User: The binder, an antibody Fv, covers a charged patch of strands, helices and loops on an ArsR family transcriptional regulator from an Armatimonadota bacterium.

Target: MDDASLLKIAKAIADPTRYALLKAIAQREEISCGQLAELFPIAQATVSHHLSQLVDAGLVQMRKHRQHHYFRLRRETVEQFGQNLMESLGGNKEPVTTP

Starting binder: VH: QVQLQQWGAGLLKPSETLSLTCAVYGVSVDDDYSYWIRQPPGKGLEWIGEIDGSGNTDYNPSLKSRVTISVDTSKNQFSLKLSSVTAADTAVYYCARLGDDIDSGSFNALDIWGQGTMVTVSS VL: DIQMTQSPSSLSASVGDRVTITCRASQSIRRYLNWYQQKPGKAPKLLIYAASKLQSGVPSRFSGSGSGTDFTLTISSLQPEDFATYYCQQSYDTLLTFGQGTKLEIK

Computed backbone of the complex, before any changes:
């Protein structure tokens, strides 16, 4: 991923409330917005606002079923973010060497 | 009872665009994901991609540059286009969806399948 | 990509036999593992989801177990209609992947 995508993900997780929501999502297969609002002392509209930012950053996938929205972690995004952060700041792959 | 029926041209020449449509009966395409999956003759299953009712897509990285999945909520249909086909794209193509059960849906268990369309790309 | 490896690729068995098919993931997928049955000329049919949960309408002779990387599908007493190809599928990440399949043939 490029630096812009890397920074977008970093900004999305930098908020203490959004990171706590992300951790709660990661602990389950899937969780609804209403279920998340039950776990935190914040209004459901506030939860929805944070979730849209996590979806926009590609950290969370949303599934609509009837009147409910369910959220799950995009595990590949988290893995790519960690790997690309290390590559961007330090380079962790051996260069191709000619014999 | 949820059912899928699919159609499209089954014989293509190299470089043409594969175009398939899947009609959804018994539930709204607005709910849950809709999927395209293919199976080359005598071989296993390959996920092509998925789309939700709002048009958000995810594609197999190996096909992403050539694939477009679309949804038409007014007709309750979704479609697949695969451009620049070659003989390697010869396969049975299936549309699929999650069932109505929330729990199996959370595991992306593909409960509902179309009948399949054999697509042959001539050499 | 998460690779799913099934074994055996094929096996022969008799009606009444207990059959076990295995599926191994290249990394932990927790319980995000589904099993399908496919007969020639037909679409796959969902049998098991979440590693061990039996899909509605599937006979109780089918069962699934495992978590992490190693999973099994068991048919406790094979019936004539169970001769088919079986696939595992992971959904731990967005890129869904299937095993290569296990063909179950009549002995």
């Amino acid at each position: 991923m490029d630096d812009a995508s890397l920074l977008k993900i970093a900004k999305a997780i930098a908020d203490p409330t959004r990171y706590a929501l992300l951790k709660a999502i990661a602990q389950r297969e899937e969780i609804s917005c209403g279920q998340l609002a039950e776990l935190f002392p914040i209004a459901q509209a506030t939860v929805s606002h944070h979730l849209s930012q996590l979806v926009d950053a590609g950290l969370v996938q949303m599934r609509k079923h009837r009147q409910h929205h369910y959220f799950r972690l995009r595990r590949e995004t988290v893995e790519q973010f960690g790997q690309n952060l290390m590559e961007s700041l330090g380079g962790n792959k051996e260069p191709v060497t000619t014999p | 009872q949820v059912q899928l029926q699919q159609w499209g041209a089954g014989l293509l020449k190299p470089s043409e665009t594969l175009s398939l449509t899947c009609a959804v009966y018994g539930v709204s395409v607005d709910d849950d994901y809709s999927y395209w999956i293919r199976q080359p003759p005598g071989k296993g299953l390959e996920w092509i991609g998925e789309i939700d009712g709002s048009g958000n897509t995810d594609y197999n990285p190996s096909l992403k540059s050539r694939v477009t999945i679309s949804v038409d909520t007014s007709k309750n249909q979704f479609s697949l286009k695969l451009s620049s086909v070659t003989a390697a794209d010869t396969a049975v193509y299936y549309c699929a969806r999650l069932g109505d059960d929330i729990d199996s849906g959370s595991f992306n268990a593909l409960d509902i399948w179309g009948q399949g369309t054999m697509v042959t790309v001539s050499s | 990509d998460i690779q799913m490896t099934q074994s055996p690729s094929s096996l022969s068995a008799s009606v009444g036999d207990r059959v076990t098919i295995t599926c191994r993931a290249s990394q932990s997928i927790r319980r995000y593992l589904n099993w399908y049955q496919q007969k020639p000329g037909k679409a796959p049919k969902l049998l098991i989801y979440a590693a061990s949960k039996l899909q509605s309408g599937v006979p109780s002779r089918f069962s699934g177990s495992g978590s992490g990387t190693d999973f099994t599908l068991t048919i406790s007493s094979l019936q004539p209609e169970d001769f088919a190809t079986y696939y595992c599928q992971q959904s731990y990440d967005t890129l869904l992947t299937f095993g290569q399949g296990t063909k179950l043939e009549i002995k």

How do they meet?

Model: VH CDR-H1 lies along target Q61 to R66, CDR-H3 reaches target E29, E30, Y70 and R72, and VL CDR-L3 meets target R74 to E76. Numbering is sequential along each chain. All structures and binding outcomes here are computed predictions, not measurements. Each step is compared with the reference, the best design so far.

User: Step 1 is VL Y32F/Y92F. These tyrosines rest against target E29 and R75, respectively. Would the variant bind weaker than the reference, or stronger?

Model: Much weaker, the prediction says. No reliable pose emerges. Phenylalanine lacks only the hydroxyl, so one or both hydroxyls may matter beside these charged residues.

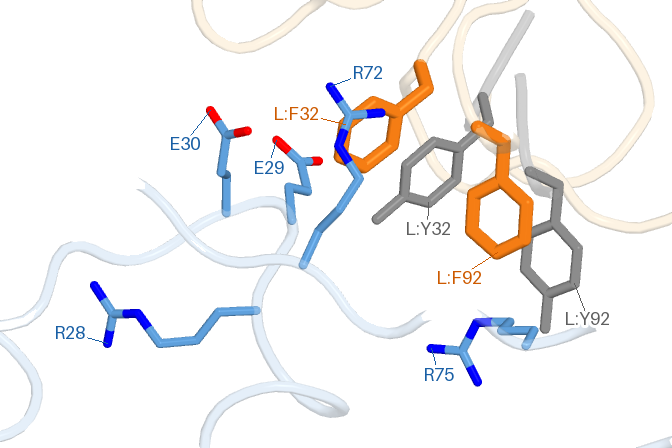
VL Y32F/Y92F near target E29 and R75, with old side chains gray, new ones orange and target residues blue. In every panel, a dashed line is a polar contact in that particular model; the text goes by what most predictions agree on, which may be fewer bonds.

User: VH Y33 lies against target Q61 and R63 and hydrogen-bonds to the M62 backbone. How would binding shift with VH Y33E?

Model: It is predicted to weaken greatly. The binder cannot be placed with confidence, perhaps because glutamate cannot replace the ring's broad contact with the strand.

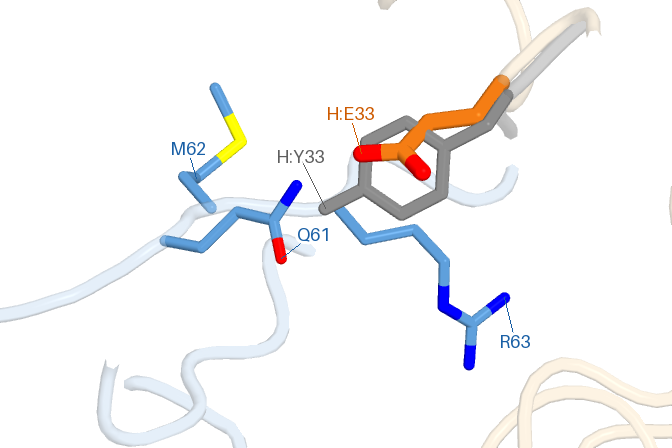
VH Y33E, overlaid on the earlier pose, near target Q61, M62 and R63.

User: VH V27 has no steady contact, VH D31 forms a salt bridge with target K64 and touches H65 and R66, and VL Y92 meets target R75. What happens to binding with VH V27K/D31W and VL Y92D?

Model: Predicted binding falls steeply. There is no dependable pose to inspect. Losing the charge pair or the tyrosine ring could be responsible, but their effects cannot be separated.

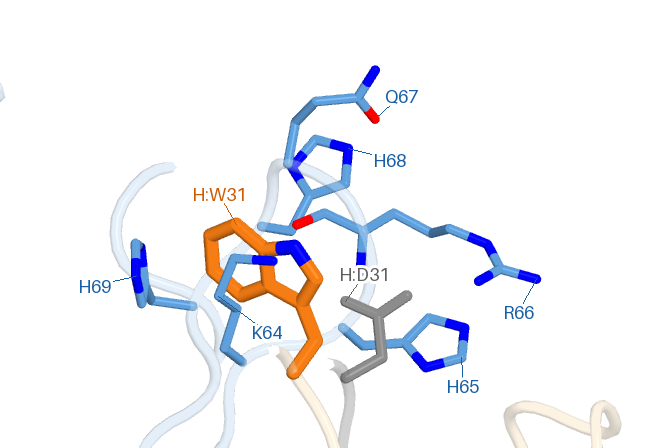
VH D31W, overlaid on the earlier pose, near target K64, H65 and R66.

User: VH N108 hydrogen-bonds to target R72. Would VH N108R bind weaker than the reference, or stronger?

Model: Stronger, by prediction, so it becomes the reference. The arginine lies against target R72, while VH D31 loses its bridge to target K64. Contact between the long side chains may outweigh their like charges, though the contacts do not clearly explain the gain.

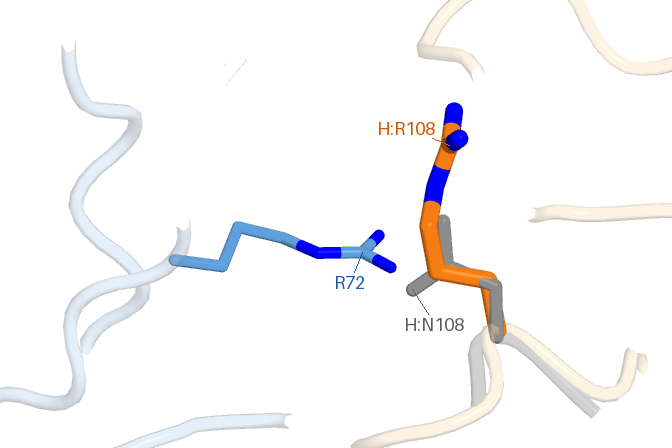
VH N108R beside target R72.

User: VH Y33 sits on target Q61 to R63, and VH D100 pairs with target R66. How would binding shift with VH Y33E/D100F?

Model: It is expected to weaken sharply. VH E33 touches target R63 and bridges to R72, but the Q61 and M62 contacts disappear. VH F100 meets target R66 and bonds through its backbone to H65. Y33E also fares badly alone, suggesting that a new charge pair cannot replace the tyrosine.

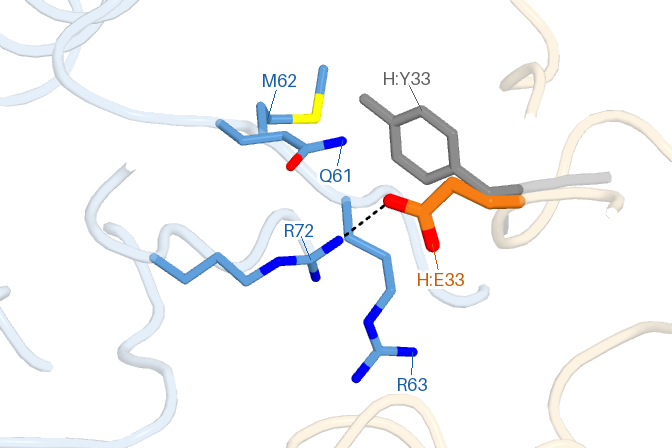
VH Y33E among target Q61, M62, R63 and R72.

User: Step 6 combines VH D100F with VL D93Y. VH D100 pairs with target R66, and VL D93 sits near target E76 and E79. What happens to binding?

Model: Predicted binding goes up, and both substitutions join the reference. VL Y93 lies against target R75, E76 and E79, hydrogen-bonding to E79 and, through its backbone, to R72. VH F100 only grazes target H65 and R66. Elsewhere, VH D31 regains target K64 and VH R108 bridges to target E30. Replacing an acid among acids with a polar ring plausibly relieves repulsion, although neither substitution is tested alone.

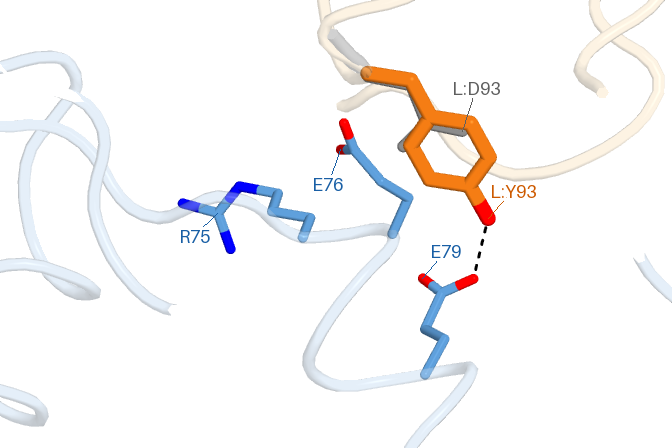
VL D93Y against target R75, E76 and E79.

User: VH V29 and S104 have no steady contacts, and VH G105 just brushes target R63. Would VH V29I/S104G/G105I bind weaker or stronger?

Model: Probably neither; the predictions are roughly equal, and the reference stays. VH I29 makes no lasting contact, the VH G104 backbone bonds to target R63, and VH I105 settles on target E30 and Y70. VH I102, however, loses target R63, H65 and Y70, so gains and losses may cancel.

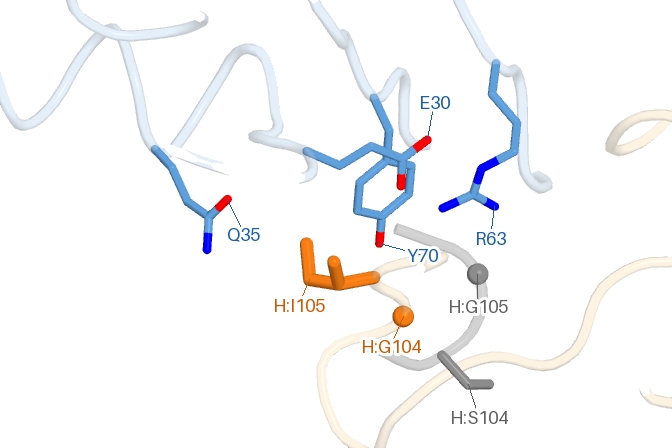
VH S104G/G105I near target E30, R63 and Y70, with the old binder overlaid on the new pose.

User: VL Y92 touches target R75, and VL Y93 spans target R75, E76 and E79. How would binding shift with VL Y92S/Y93D?

Model: It is predicted to weaken a great deal. VL S92 holds no steady contact, and VL D93 puts negative charge back beside target E76. Lost ring contacts and renewed repulsion may both contribute.

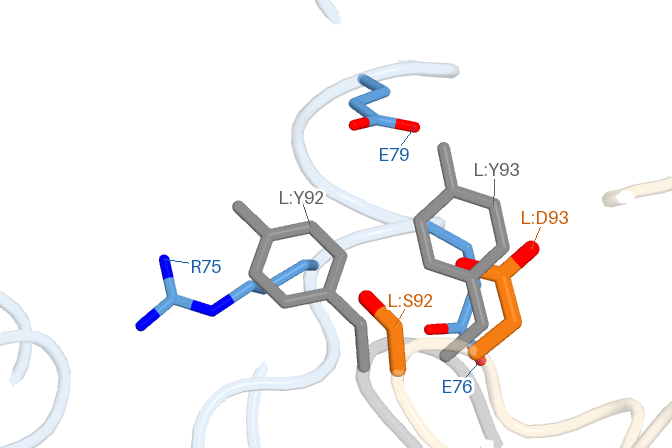
VL Y92S/Y93D near target R75, E76 and E79.

User: VH D32 bridges to target R63 and hydrogen-bonds to K64 and H65, while VL T94 bonds to target R74 and E76. What happens with VH D32E and VL T94S?

Model: Predicted binding goes down. VH E32 keeps those partners, but VL S94 loses target R74, and VH D31 loses its bridge to target K64. Both substitutions preserve the chemistry, so exact size seems to matter at one position or both.

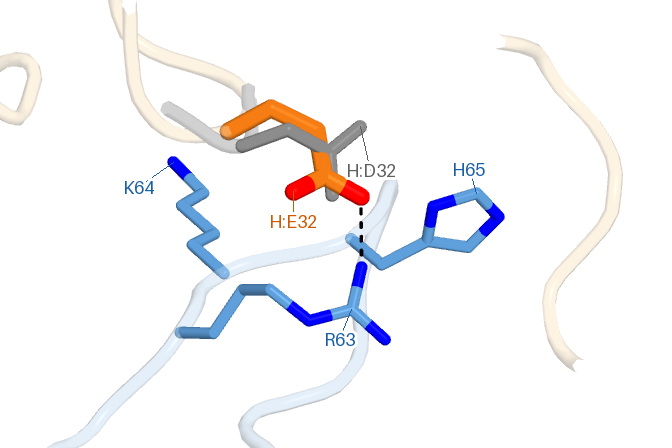
VH D32E beside target R63, K64 and H65.

User: VH G105 only skims target R63. Would VH G105I alone bind weaker than the reference, or stronger?

Model: Roughly equal binding is predicted, so it is not kept. The isoleucine rests on target R63, but VH I102 again loses its contacts. The two isoleucines may compete for room.

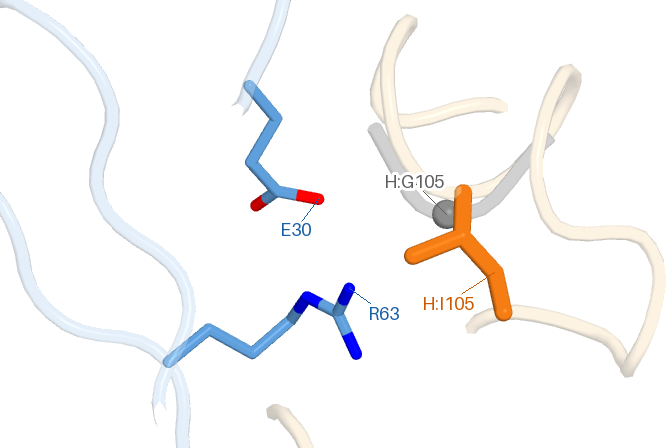
VH G105I near target E30 and R63.

User: VH D31 bridges to target K64, touches H65 and bonds to the R66 backbone. VL Y92 meets target R75. How would binding shift with VH D31Y and VL Y92Q?

Model: It is expected to weaken severely. VH Y31 touches target K64 and R66 without the salt bridge or hydrogen bond, and VL Q92 still reaches target R75. VH R108 also loses target E30 and Q61. Simple contact apparently cannot replace the polar bonds, and losing the VL ring may add to the cost.

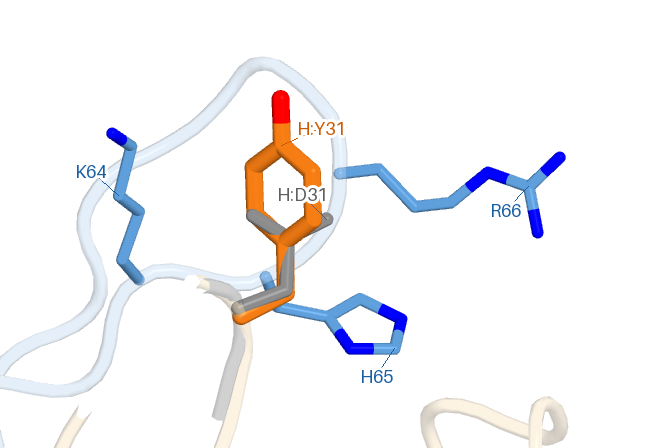
VH D31Y near target K64, H65 and R66.

User: VH D31 engages target K64 to R66, while VH L98 hardly reaches target R63. What happens to binding in VH D31R/L98S?

Model: Predicted binding drops sharply, with no trustworthy pose. Arginine would face the target's positive K64 and R66, so repulsion is plausible, though L98S could also unsettle CDR-H3.

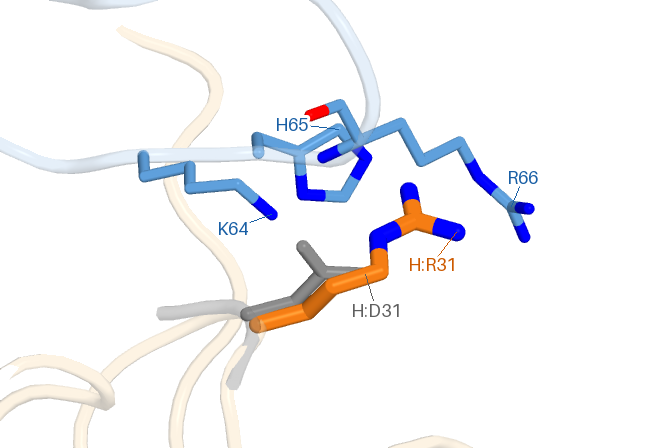
VH D31R, overlaid on the earlier pose, near target K64, H65 and R66.

User: VH I102 touches target H65 and Y70 and bonds through its backbone to R63. VH S104 has no steady partner, and VH G105 grazes target R63. Would VH I102G/S104G/G105I bind weaker or stronger?

Model: Stronger, according to the prediction, and all three enter the reference. VH G102 has no stable contact, the VH G104 backbone bonds to target R63, and VH I105 covers target E30 and Y70. VH D32 and F100 also close against target R63, though VH R108 loses its bridge to target E30. Step 7 gains similar contacts with no predicted benefit, so removing the displaced VH I102 side chain may let the loop relax. That comparison is imperfect, since step 7 also carries VH V29I.

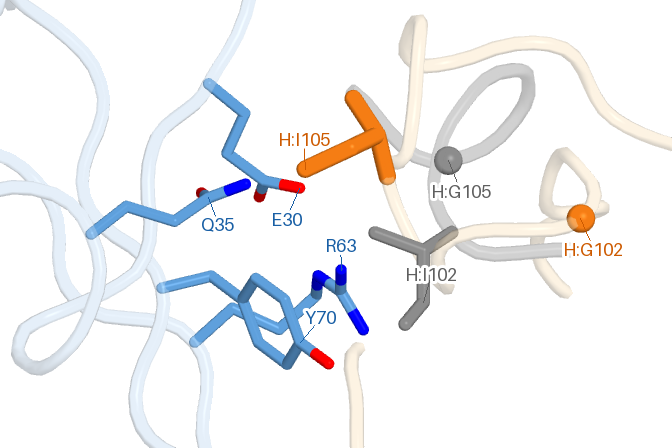
VH I102G/G105I near target E30, R63 and Y70, with the old binder overlaid on the new pose.

User: VH D31 still pairs with target K64 and contacts H65 and R66. How would binding shift with VH D31Y alone?

Model: It is predicted to weaken. The tyrosine merely leans on target K64. New contacts from VH F100 and D103 apparently fail to repay the lost salt bridge and backbone bond.

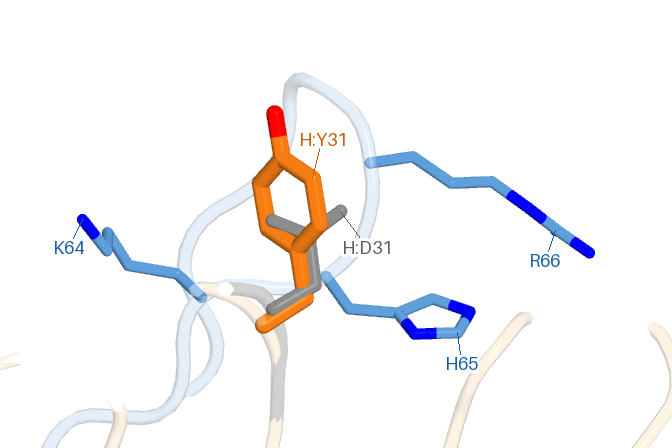
VH D31Y beside target K64, H65 and R66.

User: VH D32 holds target R63 to H65, and VH G104 bonds to target R63. VL R30 bonds to the target's A26 backbone and sits near R75. What happens with VH D32Y/G104L and VL R30D?

Model: Predicted binding falls far, and no convincing pose remains. A lost salt bridge or a crowded CDR-H3 could explain it, but no single substitution can be blamed.

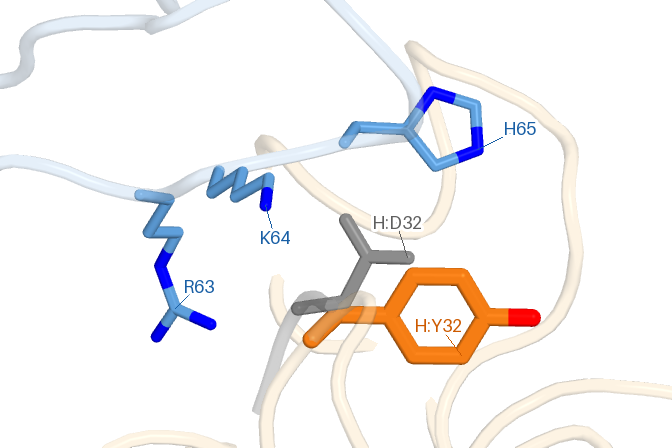
VH D32Y near target R63, K64 and H65.

User: VH Y33 still rests on target Q61 and R63 and bonds to the M62 backbone. Would VH Y33D bind weaker or stronger?

Model: Far weaker, by prediction. The binder's placement becomes uncertain. Like glutamate, aspartate probably lacks the reach and flat surface that tyrosine offers this strand.

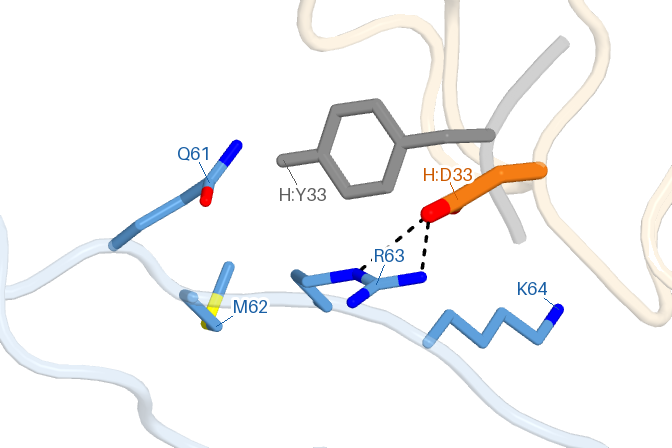
VH Y33D near target Q61, M62 and R63.

User: Which design is best overall?

Model: The step 13 design, carrying VH D100F/I102G/S104G/G105I/N108R and VL D93Y. It is predicted to bind far better than the start, with a confidently modelled interface.

Final binder: VH: QVQLQQWGAGLLKPSETLSLTCAVYGVSVDDDYSYWIRQPPGKGLEWIGEIDGSGNTDYNPSLKSRVTISVDTSKNQFSLKLSSVTAADTAVYYCARLGFDGDGISFRALDIWGQGTMVTVSS VL: DIQMTQSPSSLSASVGDRVTITCRASQSIRRYLNWYQQKPGKAPKLLIYAASKLQSGVPSRFSGSGSGTDFTLTISSLQPEDFATYYCQQSYYTLLTFGQGTKLEIK

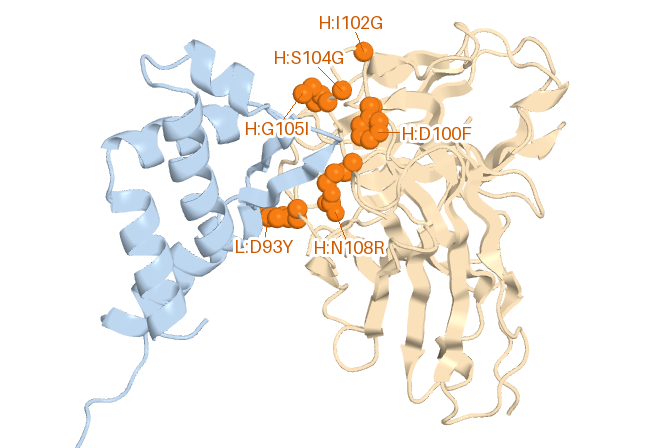
The final complex, with the target pale blue, the binder pale orange and side chains that differ from the start as orange spheres.

User: What does this target want from a binder?

Model: Along target Q61 to R66, the predictions favor aspartates at VH 31 and 32, pairing with target K64 and R63, and tyrosine at VH 33. Against the target helix bearing R75, E76 and E79, they favor tyrosines at VL 92 and 93 and threonine at VL 94, with VL Y32 nearby on target E29. The evidence for VH 32 and these VL positions comes only from combined substitutions.

In CDR-H3, they favor arginine at VH 108 against target R72, and isoleucine at VH 105 on target E30 and Y70 when glycines occupy VH 102 and 104. VH F100 rests on target R63, but its own contribution is unresolved.

They disfavor acids at VH 33 and tyrosine at VH 31. Less directly, they argue against tryptophan or arginine at VH 31, an acid at VL 93, and giving up the tyrosine at VL 92.